# Fitting a nanobody to a bacterial tRNA-binding protein

How does a binder grip a surface where charged groups, greasy side chains and bare backbone lie side by side? Covering the greasy parts is favorable, but polar groups that lose their water need new partners. That was the problem posed by this site on a bacterial tRNA-binding protein, and the binder was a 117-residue nanobody. Every structure here, and every verdict on whether a change helped, hurt or made no difference to binding, came from computation rather than experiment.

The target: MENSNNNTLTWDDFMKVEMRVGTIIQAEEFKEVRNPAYKLVVDFGEEIGMRKTSAQITKLYTAEELIGKQVIAVVNFPPKQIANIMSECLVMGAVEGKEVTLMSLDKPVKNGLRIG

The starting nanobody: QLQLVESGGGLVQAGGSLRLSCTASGSTEREGWFRQGPGKEREFVAVILVFDGSAYYVDSVKGRFTISRDNAKNTLYLQMNSLKSEDTAVYYCAAYRKVDGREYSYWGKGTRVTVSS

Backbone model:
């Protein structure tokens, strides 16, 4: 369907973005990239498993404080090579310049729950 | 302000066991252990989610260390078995608590573990 009103969203299109709850279980400096970032491993539970990614979140977060933090991530992008890792999810946050504030849950839940 | 007090460190022979304790003065979202060996940067050891008791470990301690929590006593434990000389470090208790909608990290002062060969 081709029309000029690209702001219209269908429920089916919204549901194409698969966002899940995960827990960061590893975080370390991503030395291989130019912009400051962490390499992360995120646990999305038994069905989805563990996924690697990177995130440019070094301005507001230390690697240590990220361990065990629950986050929201898109898990159904195609894998993407970023330097020496294969990125398998996108951790979500509010972006203002180089500052990224992570999206999180008001209360903890099991990993793998779908956001809807 | 959250207060964390570690105990249980000491000198132990390789192959031995030791249990660390950490008592928190208030509620937390998650709690963990980090360690800093001689001349090294502090590294993650284990974390437990208070909500459901889920635990995660650095690969080098899997199968040897167990993190657990006594919710009634507000006390975190690290059971360390089959200790190796490379486990020698100051072990720090860490906790994360929401204050006014933001998460803050809190750290104990550390307890020393020395593993002799």

Residues are numbered sequentially along each chain, not by an antibody scheme, and all changes were in the nanobody. In the starting model, it covered the target's Glu64 to Lys69 stretch, a strand surface carrying Thr23, Ile25 and Asp43, and a loop running from Leu105 to Asn111. Each mutant was made from, and compared with, the best design so far, called the current lead.

1. The first mutant combined V47I, A55T and S105T. Val47 had rested against the target's Ile67, while Ala55 and Ser105 had no stable contacts. It ranked better and became the current lead. Ile47 still met Ile67, Thr55 stayed free, and Thr105 grazed the target's Glu65. The larger isoleucine may have packed more snugly, but no single change could be credited.

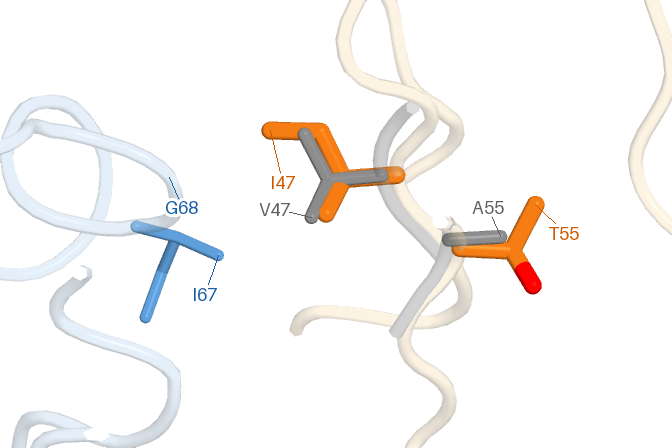
V47I and A55T with target Ile67 and Gly68, showing old side chains in gray, new ones in orange and target residues in blue. Only one of the repeated predictions is pictured each time, with dashes for its possible hydrogen bonds; the text goes by what most predictions agree on, which may be fewer bonds.

2. F51L replaced the ring that lay against the target's Pro108 and Val109. Predicted binding became much weaker. Leu51 touched the same pair, but the nanobody's Tyr56 lost its hydrogen bond to target Asn111. Phenylalanine's size and flat face probably suited the proline and helped position neighboring contacts.

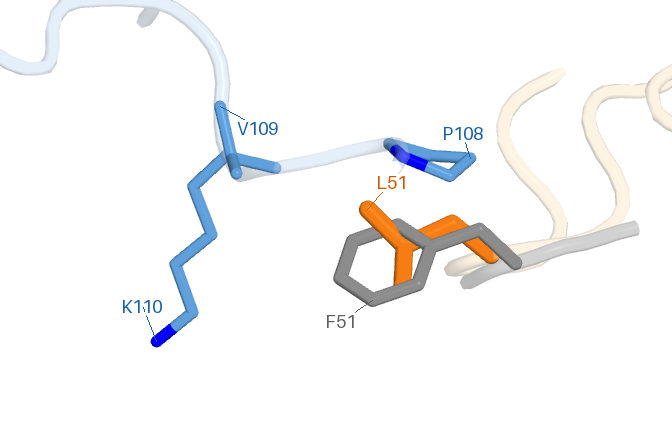
F51L beside target Pro108, Val109 and Lys110.

3. R97Q removed the charge from an arginine with no regular partner on the target. The ranking hardly moved, and the change was not kept. Gln97 found no partner either, suggesting that this charge mattered little to the interface.

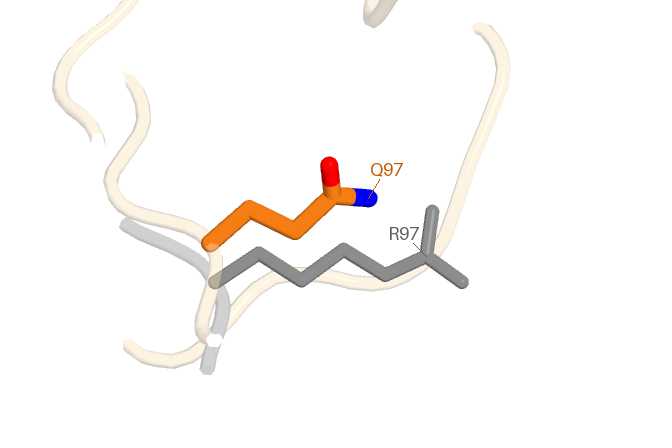
R97Q, with no target residue near enough to draw.

4. I47V, S54T and Y96R came together. Ile47 had touched target Ile67, Ser54 was free, and Tyr96 had hydrogen-bonded to the target's Glu64 backbone while leaning on Glu65. This mutant ranked far worse. The model could not place it reliably, so the cause remained unclear, but adding a positive charge near two glutamates was evidently no guarantee of a gain.

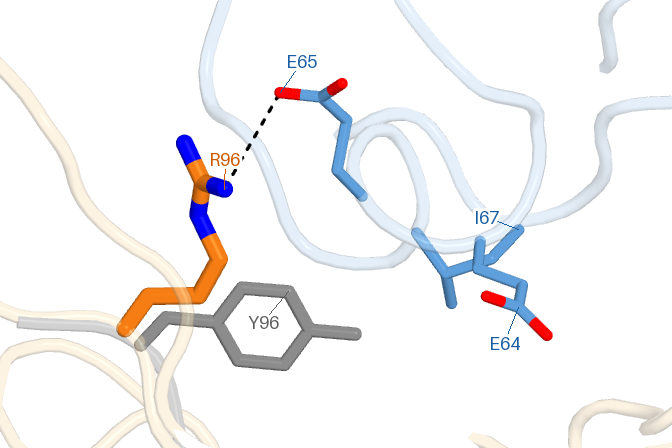
Y96R near target Glu64, Glu65 and Ile67.

5. E29F was paired with R30H. Glu29 had no lasting contact, whereas Arg30 hydrogen-bonded to the target backbone at Glu65 and Ile67 and lay across Gly68 and Lys69. By the model, the mutant was far less likely to bind. No dependable pose emerged. Histidine plausibly lacked arginine's reach and multiple hydrogen-bond donors, although Phe29 may have contributed.

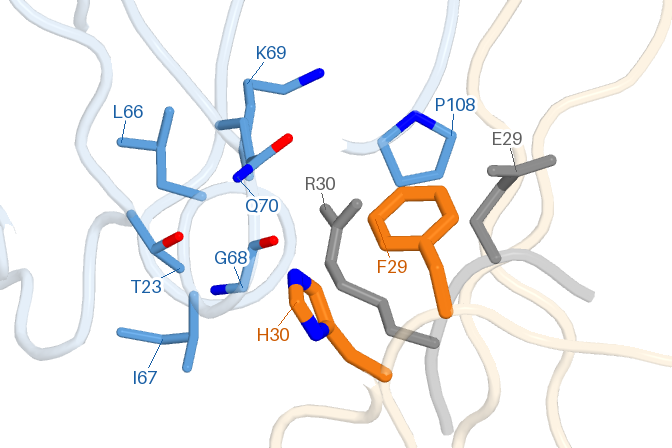
R30H and E29F, with target residues including Ile67, Gly68 and Lys69.

6. D100N turned an aspartate with no persistent target contact into its neutral amide. Predicted binding was essentially unchanged, and the current lead stayed. Asn100 also remained unengaged, which probably explained the indifference.

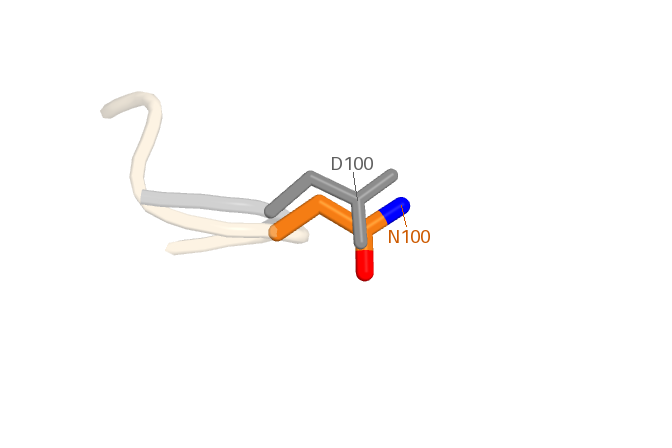
D100N, with no target residue within drawing range.

7. This mutant carried E29A, F51W and Y56T. Glu29 was free, Phe51 covered target Pro108 and Val109, and Tyr56 sat on target Ile25 and Asp43, hydrogen-bonding to Asp43 and Asn111. The modelled interface deteriorated sharply, leaving no trustworthy pose. Threonine may have been too short to replace tyrosine, or tryptophan too bulky, but the effects could not be separated.

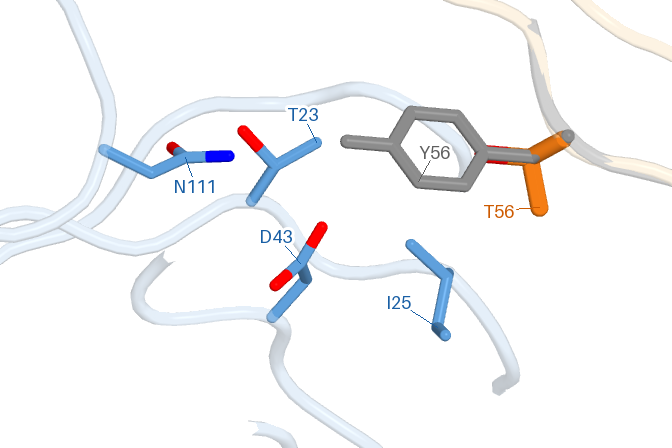
Y56T laid onto the earlier design's pose, with target Thr23, Ile25, Asp43 and Asn111.

8. I47V, Y96P and R97Q altered the residue on target Ile67, the tyrosine on target Glu64 and Glu65, and an unengaged arginine. The combination ranked far worse. Val47 still reached Ile67, but neither Pro96 nor Gln97 held a contact. Proline restricts the backbone and lacks an amide hydrogen, so it may have distorted the base of the nanobody's third binding loop, though it was not tested alone.

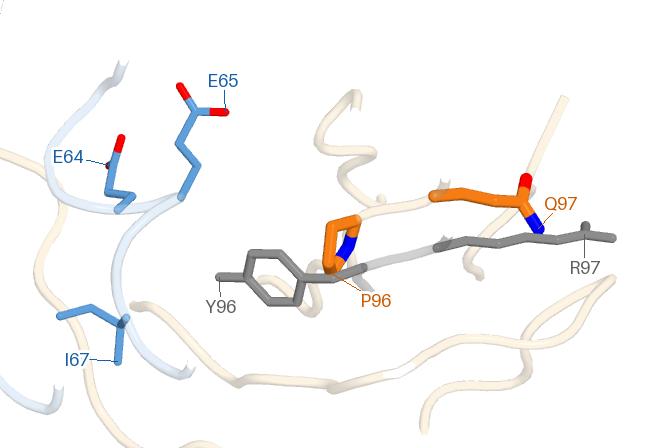
Y96P and R97Q with target Glu64, Glu65 and Ile67.

9. T28V swapped a hydroxyl for a methyl on a residue that made no steady contact. The mutant ranked level with the current lead and was set aside. Val28, similar in shape to threonine, did not engage the target either.

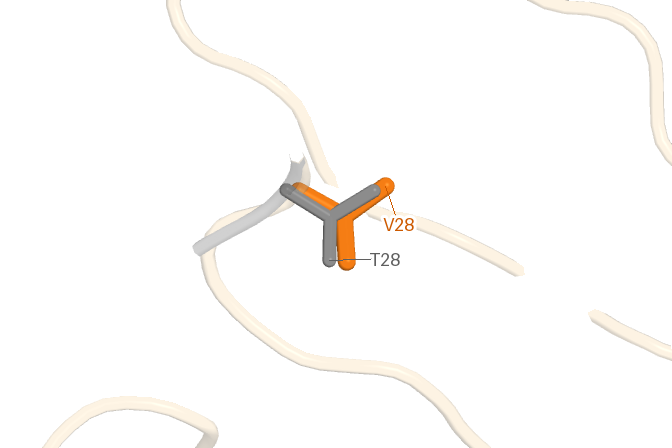
T28V, with no target residue close enough to show.

10. T28V returned alongside E31M, and neither original residue had a stable hold on the target. The pair was predicted to bind more tightly, and both changes entered the current lead. Val28 and Met31 gained no contacts that would explain this. Since T28V alone had been neutral, the benefit appeared to come from Met31, by itself or together with Val28.

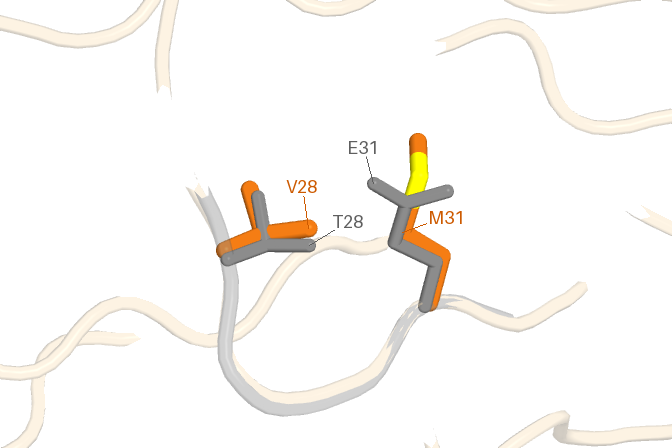
T28V and E31M, with no target residue near enough to appear.

11. R97Q was tried on the new lead, where Arg97 still lacked a target partner. Again the ranking held steady, and arginine was retained. Gln97 made no lasting contact, consistent with a position that contributed little directly.

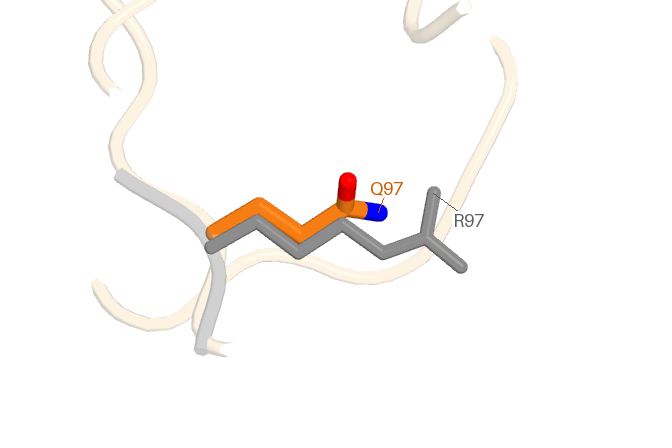
R97Q, with the target too distant to draw.

12. I47V and T105S restored two starting residues, replacing the isoleucine on target Ile67 and the threonine that brushed target Glu65. The model predicted weaker binding. Val47 kept its contact, while Ser105 had none. Each change removed a methyl group, so a little lost packing at either position, or both, was a plausible cause.

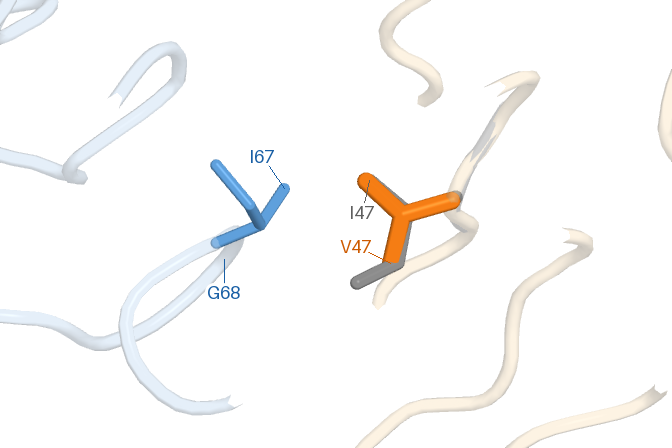
I47V beside target Ile67 and Gly68.

13. Y56R replaced the tyrosine that rested on target Ile25 and hydrogen-bonded to Asp43 and Asn111. Binding became far less likely, by the model, and the nanobody had no convincing placement. Arginine could in principle pair with Asp43, but this patch seemed to need tyrosine's combination of a rigid ring and a well-placed hydroxyl.

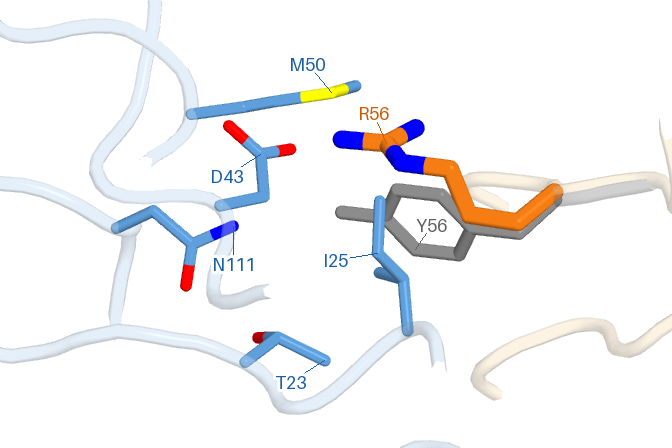
Y56R laid onto the earlier design's pose, with target residues including Ile25, Asp43 and Asn111.

14. R30T changed only the arginine that bonded to the target backbone at Glu65 and Ile67. It ranked far worse, and the complex could not be modelled with confidence. A short, branched threonine presumably could neither reach those backbone groups nor stretch across Gly68 and Lys69.

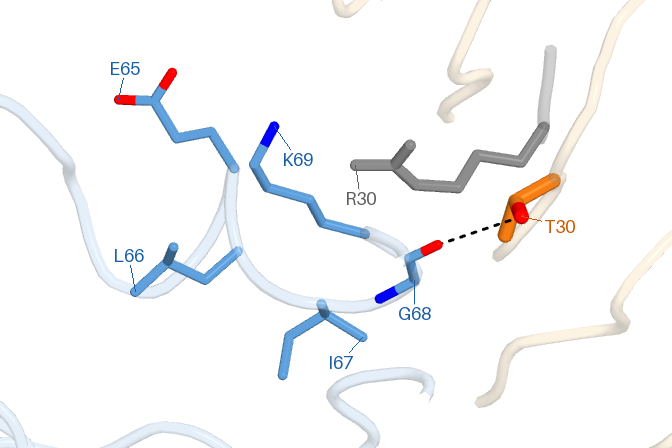
R30T beside the target stretch from Glu65 to Lys69.

15. R30K, Y56R and Y96D changed three hydrogen-bonding residues, whose target partners were Glu65 and Ile67, Asp43 and Asn111, and Glu64, respectively. Predicted binding fell steeply, with no reliable pose. Y56R had been similarly damaging alone, so this mutant said little about Lys30 or Asp96.

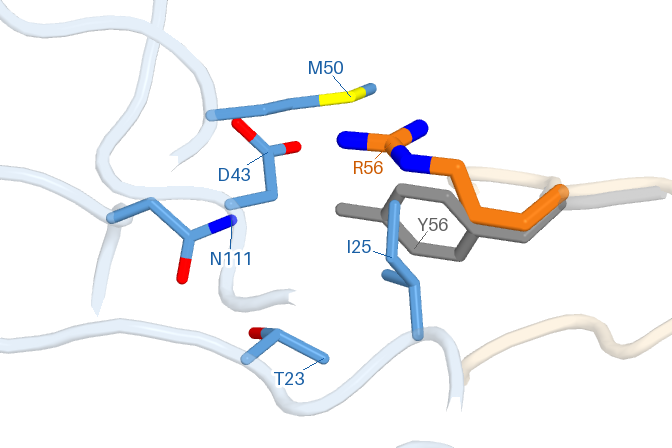
Y56R overlaid on the earlier design's pose, near target Thr23, Ile25, Asp43, Met50 and Asn111.

16. Y96T replaced the tyrosine that bonded to the target's Glu64 backbone and pressed against Glu65. The mutant ranked better and became the current lead. Thr96 made no stable target contact, so the contacts did not explain the gain. Threonine favors strands and may have supported the local backbone, or eased crowding. The earlier losses involving position 96 were therefore unlikely to reflect only the missing tyrosine.

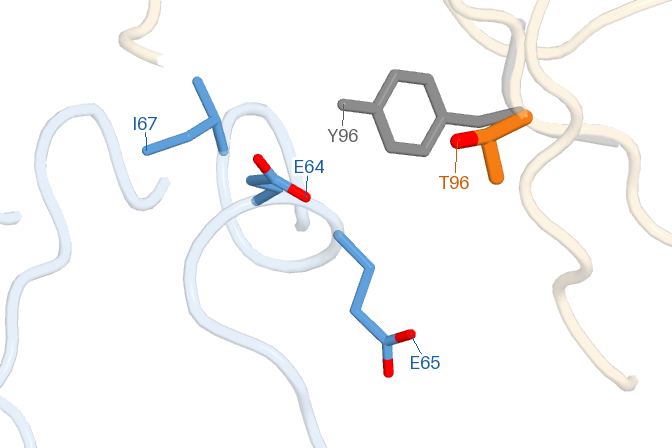
Y96T near target Glu64, Glu65 and Ile67.

17. R30Q and K98R changed two residues that hydrogen-bonded to target backbone, Arg30 at Glu65 and Ile67, and Lys98 at Leu105 and Asp106. The modelled interface deteriorated badly, and the pose became uncertain. Losing Arg30 was the likelier cause, given R30T, although K98R may have added to the damage.

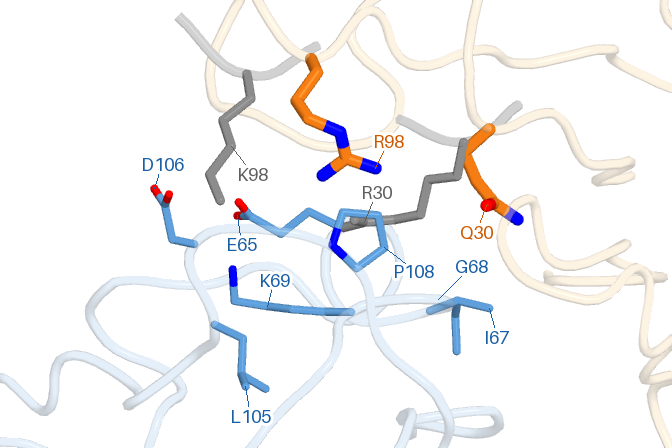
R30Q and K98R, with target residues including Glu65, Ile67, Leu105 and Asp106.

18. I47V, S54T and K98R altered the isoleucine on target Ile67, a free serine, and the lysine bonded to target Leu105 and Asp106. This mutant was predicted to bind more weakly. Val47 still met Ile67 and Thr54 stayed free, but Arg98 only skimmed target Ser104, Leu105 and Asp106, without the hydrogen bonds. Arginine's broad tip may have fitted less well than lysine's compact amine, though I47V had also appeared in other unfavorable combinations.

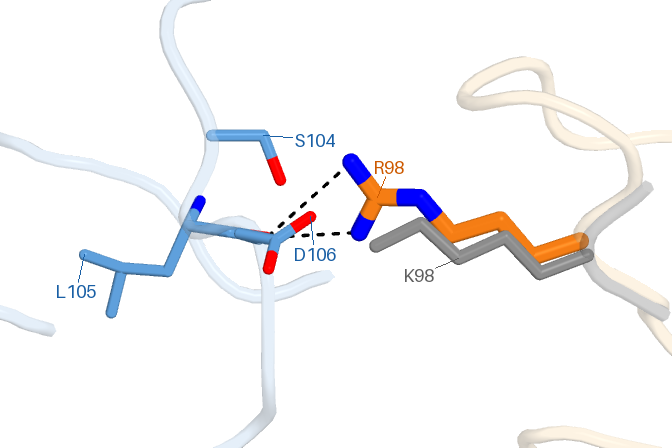
K98R beside target Ser104, Leu105 and Asp106.

The best design overall was mutant 16, which carried T28V, E31M, V47I, A55T, Y96T and S105T. It ranked far better than the start, and its interface was predicted with confidence.

Its sequence: QLQLVESGGGLVQAGGSLRLSCTASGSVERMGWFRQGPGKEREFVAIILVFDGSTYYVDSVKGRFTISRDNAKNTLYLQMNSLKSEDTAVYYCAATRKVDGREYTYWGKGTRVTVSS

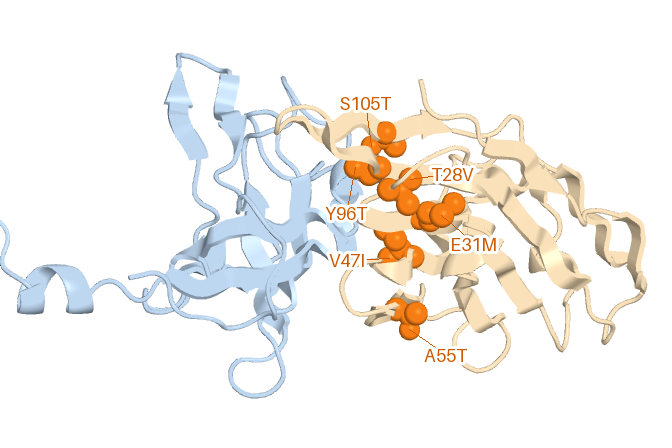
The final complex, with the target in pale blue, the nanobody in pale orange and side chains that differ from the start as orange spheres.

What did this target want from a binder? The predictions most clearly favored three nanobody residues: Arg30, a long hydrogen-bond donor for the target backbone at Glu65 and Ile67; Phe51, an aromatic ring against target Pro108 and Val109; and Tyr56, whose ring and hydroxyl served target Ile25, Asp43 and Asn111. A single substitution at each was very costly. With less certainty, because the changes came in groups, they favored lysine at 98 for the target's loop backbone and isoleucine at 47 against target Ile67.

Other modelled contacts were never varied. The nanobody's Phe34, Arg42 and Trp107 surrounded target Glu64, with Arg42 forming a salt bridge. Its Phe44 and Leu49 covered target Ile67 and Gly68, and its Glu103 paired with target Lys69.

The predictions also favored threonine at 96 and methionine at 31, the latter tested alongside Val28, although none of these held a steady contact. They argued against shortening Arg30, replacing the rings at 51 and 56, and, more tentatively, putting proline or a charged residue at 96 or arginine at 98. Acidic target residues nearby were not reason enough to add arginine: the favored design kept the side chains that seemed to match the site in shape and hydrogen bonding, and made its gains around them.